# Mutations at a nanobody interface with the acetolactate synthase small subunit

Target, the acetolactate synthase small subunit from the Terrabacteria group: MMEKFVIAILVDNQPGVLTRISSMFTRRGFNIDSLTVGETEDPNLSRITIVTHGDDSVRKQIIKQCKKLYNVMEVKVMDEEQSVKRELALIKLRNRPETRQDILSAVDIFRSKIIDYSPNTLCVEITGETSKINAFIAAVQPIGILEMCRTGIVSLDRGCTYLNRNTRTTEDQKVE

Starting nanobody, numbered sequentially rather than by an antibody scheme: EVQLVESGGGLVQAGGSLRLSCVASGITLAGDWVAWYRQPPGNERDWVATIANDKTLEADSVKGRFTVSRDNAKNTLYLQMNSLEPEDTATYYCWDFDEEIWGQGTLVTVSS

Predicted complex (target, then binder):
């Protein structure tokens, strides 16, 4: 049975690392529903967050193959209930007098922000879990979405657990 | 322990009505930001309706047919579904945006 899951990959911030990961997914037919990448608190390390889907066999294979790649320090499947997940979307909407109040109501209800306003268009910033962002998109779809971009998901473990760049977890994850 | 428990689902003929309930425990729904979602068989969860304080918003596909409401004394969220269509067949879930939790769902089947 196909299930969605989130993978965090900690990598050396070197040329070609992202290409190697994406190429491995392509060569093996793995799905990429979403991919985000950014630097970490250590400027030598980047964190890649991939949303994918597959059965248990595919999930195990993805973990194994990621661990074999050059410059991959850590790979973890994020536990749905033991992690936080967030995404930011920017959504440009058609701004007409007859729908303006509907836009303002949706923005207010979903605790989002209008970050740009002009006579014919406006742009909304919304952050949160995917279900929240998708609900807002559905609410404003009839008004007219001119364009949209989404960051994709970033995710961290809840509590005191964190990824360790040297896999020496006992030293770096000690709880005081 | 925070829980959301949906009920009221069942089999209904097209054109019929159902009222779903979502009872919260471990949290108070008054003033909370809560919603109904539904998951048709083999599909992803779709947003249905949201209530935040005194304001509600419904998805275009159910507007005029479904009404979301809340009874703070009973700590319960409701979804009144009228003029049901076969396309409304789904498992219905409640969601609390602040607690970020789902209920277990209640199945609604609309036969033609």
């Amino acid at each position: 049975m196909m299930e969605k899951f989130v993978i965090a990959i900690l990598v050396d911030n070197q040329p070609g690392v992202l290409t190697r990961i994406s190429s491995m997914f392509t060569r093996r037919g793995f799905n990429i529903d979403s991919l985000t990448v950014g630097e970490t608190e250590d400027p030598n390390l980047s964190r890649i967050t991939i949303v994918t889907h597959g059965d248990d066999s595919v999930r195990k294979q993805i973990i194994k193959q990621c661990k074999k790649l050059y410059n991959v320090m850590e790979v973890k499947v994020m536990d749905e209930e033991q992690s936080v997940k967030r995404e930011l979307a920017l959504i440009k909407l058609r701004n007409r007098p007859e729908t303006r109040q509907d836009i303002l109501s949706a923005v207010d209800i979903f605790r989002s922000k209008i970050i740009d306003y002009s006579p014919n268009t406006l742009c909304v910033e919304i952050t949160g879990e995917t279900s929240k962002i998708n609900a807002f998109i559905a609410a404003v779809q009839p008004i007219g979405i001119l364009e949209m971009c989404r960051t994709g998901i970033v995710s961290l473990d809840r509590g005191c657990t964190y990824l360790n760049r040297n896999t020496r977890t006992t030293e770096d994850q000690k709880v005081e | 322990e925070v829980q959301l428990v949906e009920s009221g689902g069942g089999l209904v003929q097209a054109g019929g009505s159902l009222r779903l309930s979502c009872v919260a425990s471990g949290i108070t729904l008054a003033g909370d930001w809560v919603a109904w979602y539904r998951q048709p068989p083999g599909n992803e969860r779709d947003w249905v309706a949201t209530i935040a304080n005194d304001k509600t918003l419904e998805a275009d596909s159910v507007k005029g047919r479904f009404t979301v409401s809340r009874d703070n004394a009973k700590n319960t969220l409701y979804l009144q579904m009228n003029s049901l269509e076969p396309e409304d067949t789904a498992t219905y879930y409640c969601w609390d945006f602040d607690e970020e939790i789902w209920g277990q769902g209640t199945l609604v089947t609309v036969s033609s």

All structures and outcomes described here were computed, and none was measured.

## 1. L57F

L57F appeared highly detrimental to predicted binding. The binder's L57, in CDR2, had packed against the target's A106, I109 and A139, whereas the mutant could not be docked with confidence. A rigid aromatic ring was probably too bulky for this hydrophobic patch, and leucine was kept.

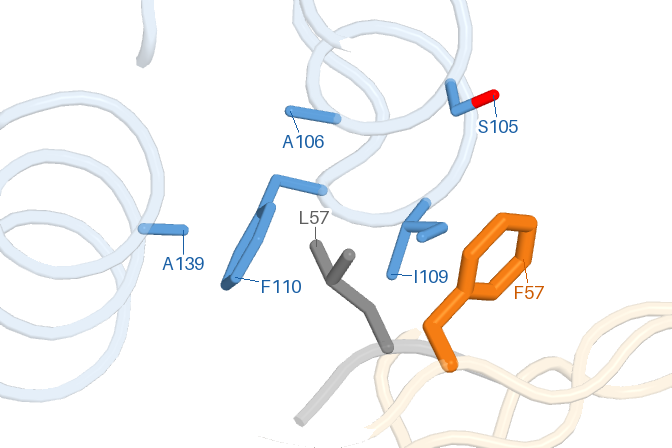
L57F near target A106, I109, F110 and A139, with the old side chain gray, the new one orange and target residues blue. Only one of the repeated predictions is pictured each time, with dashes for its possible hydrogen bonds; the text follows the consensus of the predictions, so the two can differ.

## 2. E100Q

E100Q was predicted to destabilize the complex severely. In CDR3, E100 had formed salt bridges with the target's R86 and R158, despite lying against the like-charged E129. The neutral amide yielded no reliable binding geometry, suggesting that attraction to the arginines outweighed that repulsion. The parent stood.

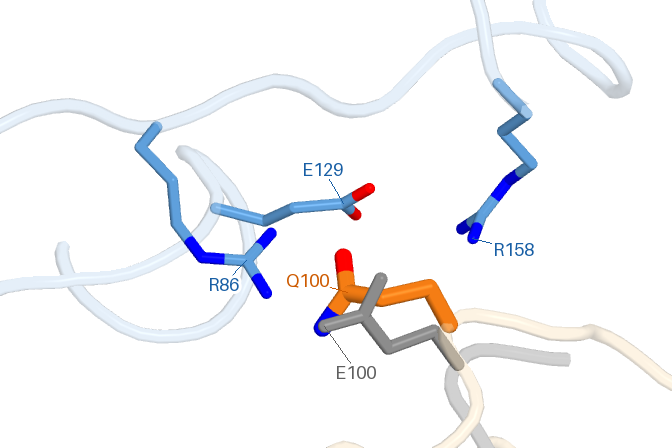
E100Q near target R86, E129 and R158.

## 3. T50R

For T50R, the prediction was much worse. The small CDR2 threonine had rested on the target's I109, and with arginine the binder's placement became uncertain. A long, charged side chain was presumably hard to accommodate on this nonpolar surface, so T50 remained.

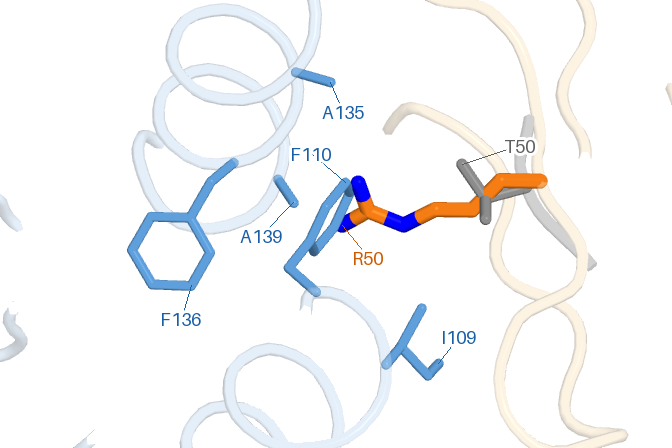
T50R, laid onto the parent's pose, near target I109, F110, A135, F136 and A139.

## 4. A52N

A52N appeared beneficial to predicted binding. Alanine in CDR2 had only grazed the target's I109, whereas asparagine hydrogen-bonded to its backbone. This bond probably outweighed the packing lost between binder T50 and target I109, and between binder E100 and target E129. The mutant became the parent.

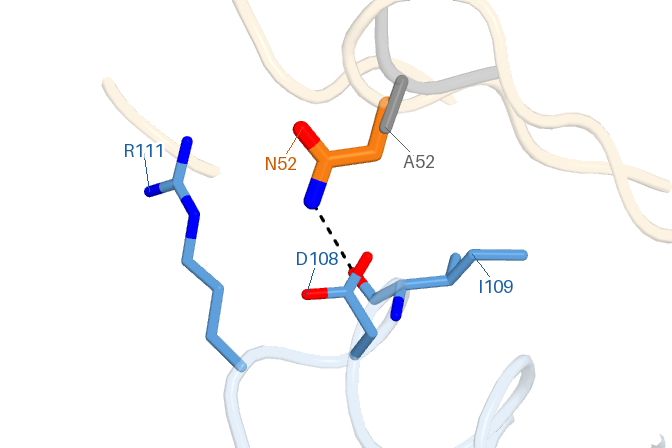
A52N near target D108, I109 and R111.

## 5. E99A

E99A left the predicted stability of the complex essentially unchanged. Neither glutamate nor alanine at this CDR3 position made lasting contact with the target, so the charge apparently contributed little. The mutation was not carried forward.

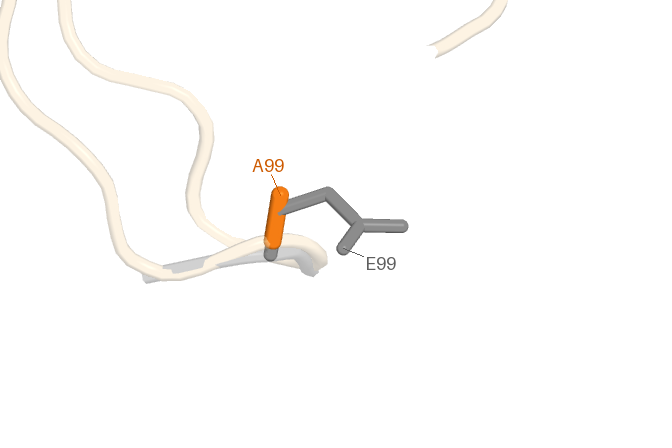
E99A, with no target residue close enough to be drawn.

## 6. W33L

For W33L, the prediction was no appreciable difference. The CDR1 tryptophan had lain against the target's F110, R111 and K132, while the smaller leucine touched I109 and F110. The binder's G31 backbone gained a hydrogen bond to target R111 and its T50 returned to target I109, but its W102 left target S131. These changes may have cancelled out, and the parent was retained.

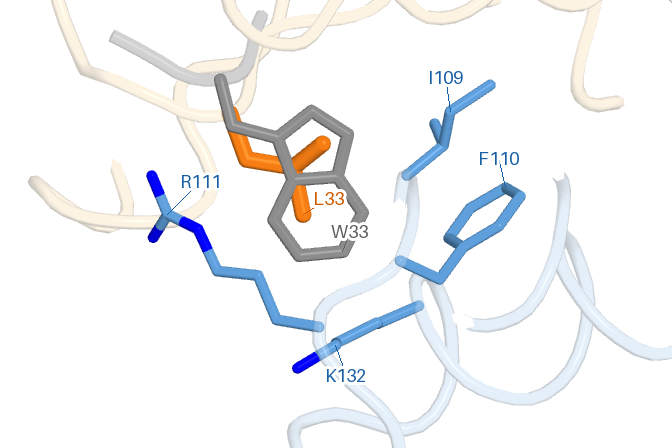
W33L near target I109, F110, R111 and K132.

## 7. W33M

W33M appeared favorable for predicted binding. Methionine kept tryptophan's packing on the target's F110 and R111, though not on K132. The binder's G31 and T50 made the same gains as in the leucine mutant, and its W95 also hydrogen-bonded to target S131. A flexible, unbranched chain may have let the neighboring residues settle while still reaching R111. This mutant became the parent.

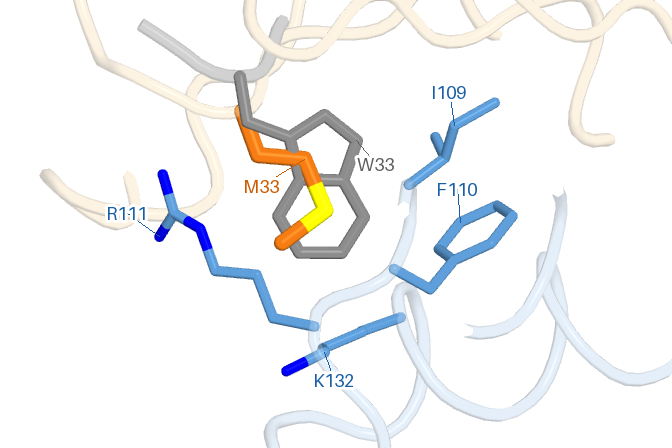
W33M near target I109, F110, R111 and K132.

## 8. E100Q

E100Q, now in the parent carrying N52 and M33, was again predicted to destabilize the complex, though less severely. Glutamine hydrogen-bonded to the target's R86 but gave up the salt bridges with R86 and R158. A neutral bond was apparently a poor substitute for charge pairing, even with the repulsion from target E129 removed. Glutamate stayed.

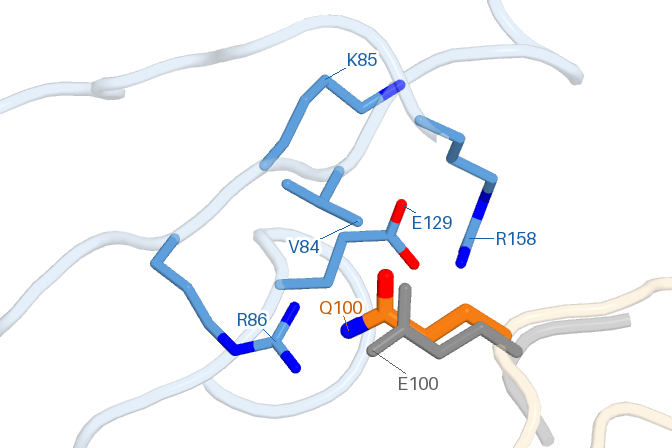
E100Q near target R86, E129 and R158.

## 9. F97M

For F97M, the computed result was about the same as for the parent. Methionine packed on the target's K132, as the CDR3 phenylalanine had, presumably against the lysine's hydrocarbon stem. The binder's W95 exchanged its hydrogen bond to target S131 for packing on S131 and K132, at no evident net cost. The mutation was not adopted.

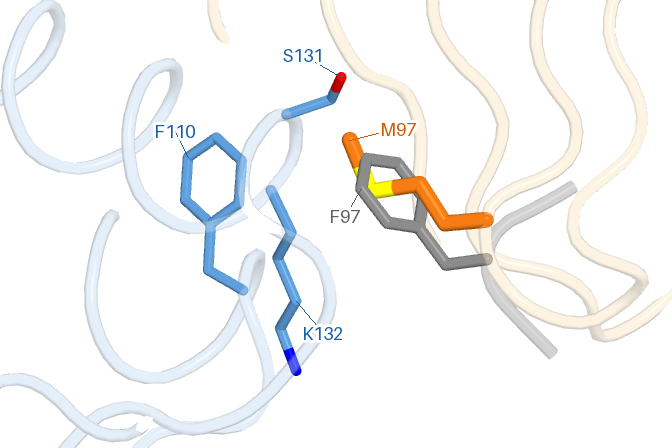
F97M near target F110, S131 and K132.

## 10. D32S

D32S appeared inconsequential for predicted binding. Aspartate and serine at this CDR1 position each only brushed the target's R111. With no salt bridge to lose, the acid was probably dispensable, and the parent was left as it was.

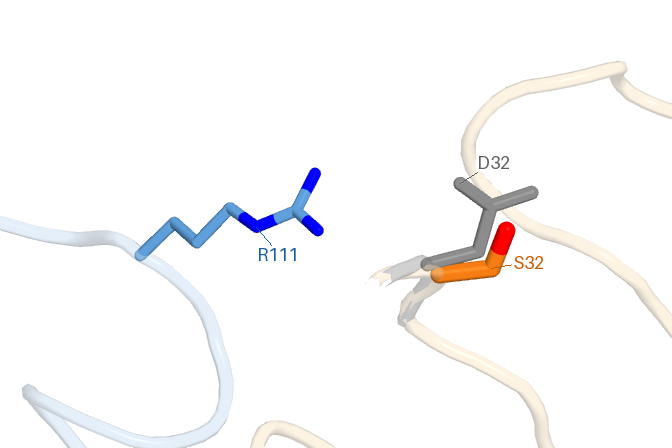
D32S near target R111.

## 11. K55T

K55T lowered the predicted stability of the complex. The CDR2 lysine had both packed on the target's I109 and formed a salt bridge with D108. The short, neutral threonine preserved only the packing, which pointed to the charge pair as the important contribution. Lysine was retained.

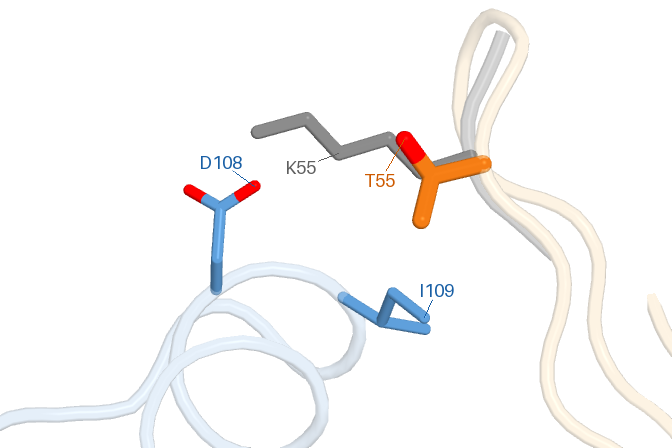
K55T near target D108 and I109.

## 12. D98G

For D98G, the prediction was worse. The CDR3 aspartate had formed a salt bridge with the target's R111, while glycine made no persistent contact. Losing that pairing was the likely cause, perhaps compounded by a more flexible loop. D98 was kept.

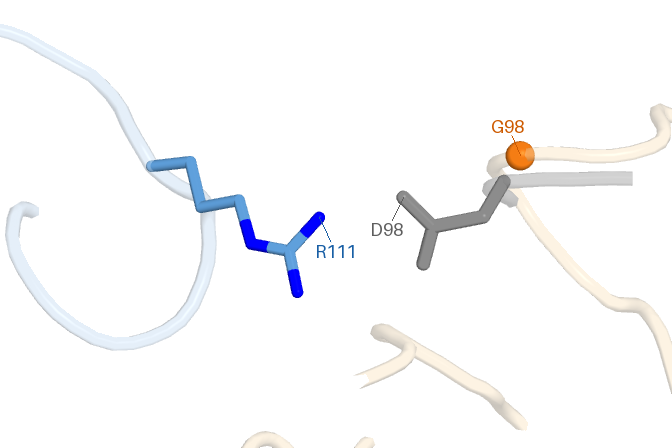
D98G near target R111.

## 13. T50N and T56V

T50N and T56V together appeared highly detrimental to predicted binding. In CDR2, N50 packed on the target's I109 and F110 as threonine had, and position 56 remained marginally in touch with I109. The binder's W95 lost its hydrogen bond to target S131, but the F97M mutant had tolerated that loss, so the contacts did not explain so large a decline. A polar amide may have suited the hydrophobic surface poorly, although neither mutation was tested alone. Both were discarded.

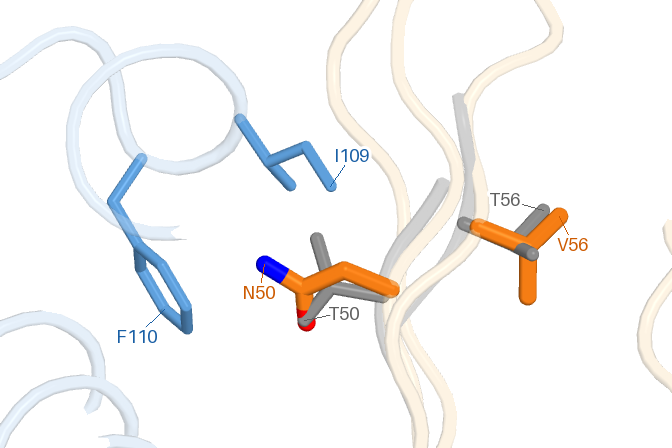
T50N and T56V near target I109 and F110.

## 14. L57V and F97Y

L57V and F97Y together were predicted to stabilize the complex. In this parent, L57 touched only the target's A106, whereas valine packed on I109 and F110. Tyrosine preserved phenylalanine's contact with target K132. A compact side chain at 57 may have fitted better, consistent with the earlier result for L57F, but the gain could not be assigned to either mutation. The double mutant became the parent.

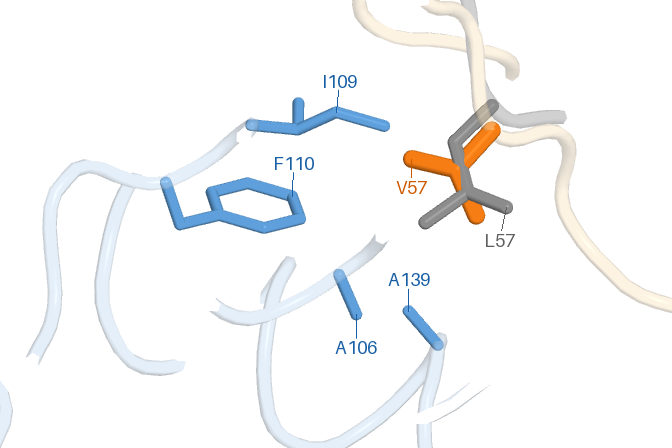
L57V near target A106, I109, F110 and A139.

## 15. Y97L

For Y97L, the computed outcome was worse. Leucine still packed on the target's K132, but the binder's M33 lost a contact it had made with that lysine in the parent. The binder's W95 traded its hydrogen bond to target S131 for packing on S131 and K132, and its Y37 gained packing on S131. Because W95 had shifted similarly in F97M without penalty, branched leucine may simply have fitted less well than a ring or a flexible chain. Tyrosine was retained.

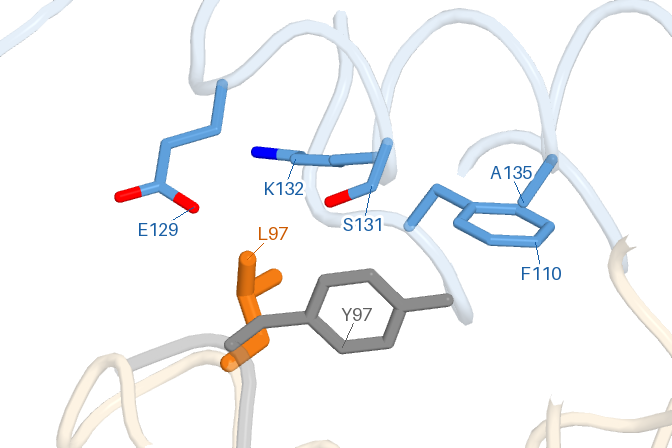
Y97L near target F110, E129, S131, K132 and A135.

## The final design and the target's preferences

The best design carried W33M, A52N, L57V and F97Y, and was predicted to bind far better than the starting nanobody, with a confidently modelled interface.

Final sequence: EVQLVESGGGLVQAGGSLRLSCVASGITLAGDMVAWYRQPPGNERDWVATINNDKTVEADSVKGRFTVSRDNAKNTLYLQMNSLEPEDTATYYCWDYDEEIWGQGTLVTVSS

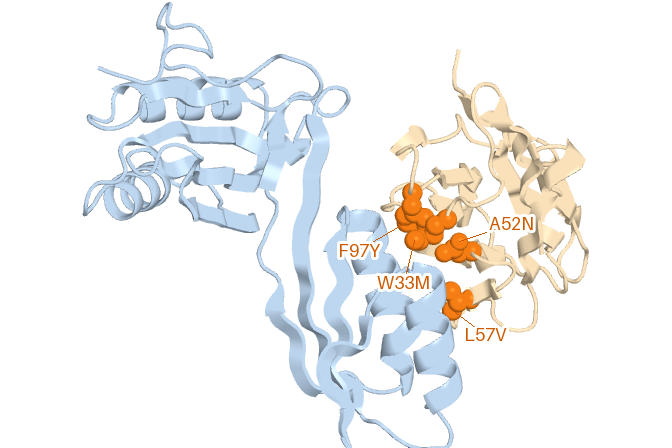
The final complex, with the target pale blue, the binder pale orange and side chains that differ from the start as orange spheres.

The predictions favored small or flexible, largely nonpolar side chains around the target's I109 and F110, supplied by binder M33, T50 and V57, with N52 hydrogen-bonding to the I109 backbone. They also favored complementary charges: binder K55 against target D108, D98 against R111, and E100 against R86 and R158. At binder position 97, an aromatic ring or methionine suited the target's K132.

Other modelled contacts were never probed by mutation. The binder's framework W47 covered target F110, A135, A138 and A139, and its D60 rested on P142. Binder Y37 and W95 hydrogen-bonded to target S131, and the G31 backbone to R111. Binder positions 32 and 99 tolerated the loss of their charges.

The predictions argued against removing the salt-bridging charges, and against phenylalanine at 57, arginine at 50, leucine at 97, and T50N combined with T56V.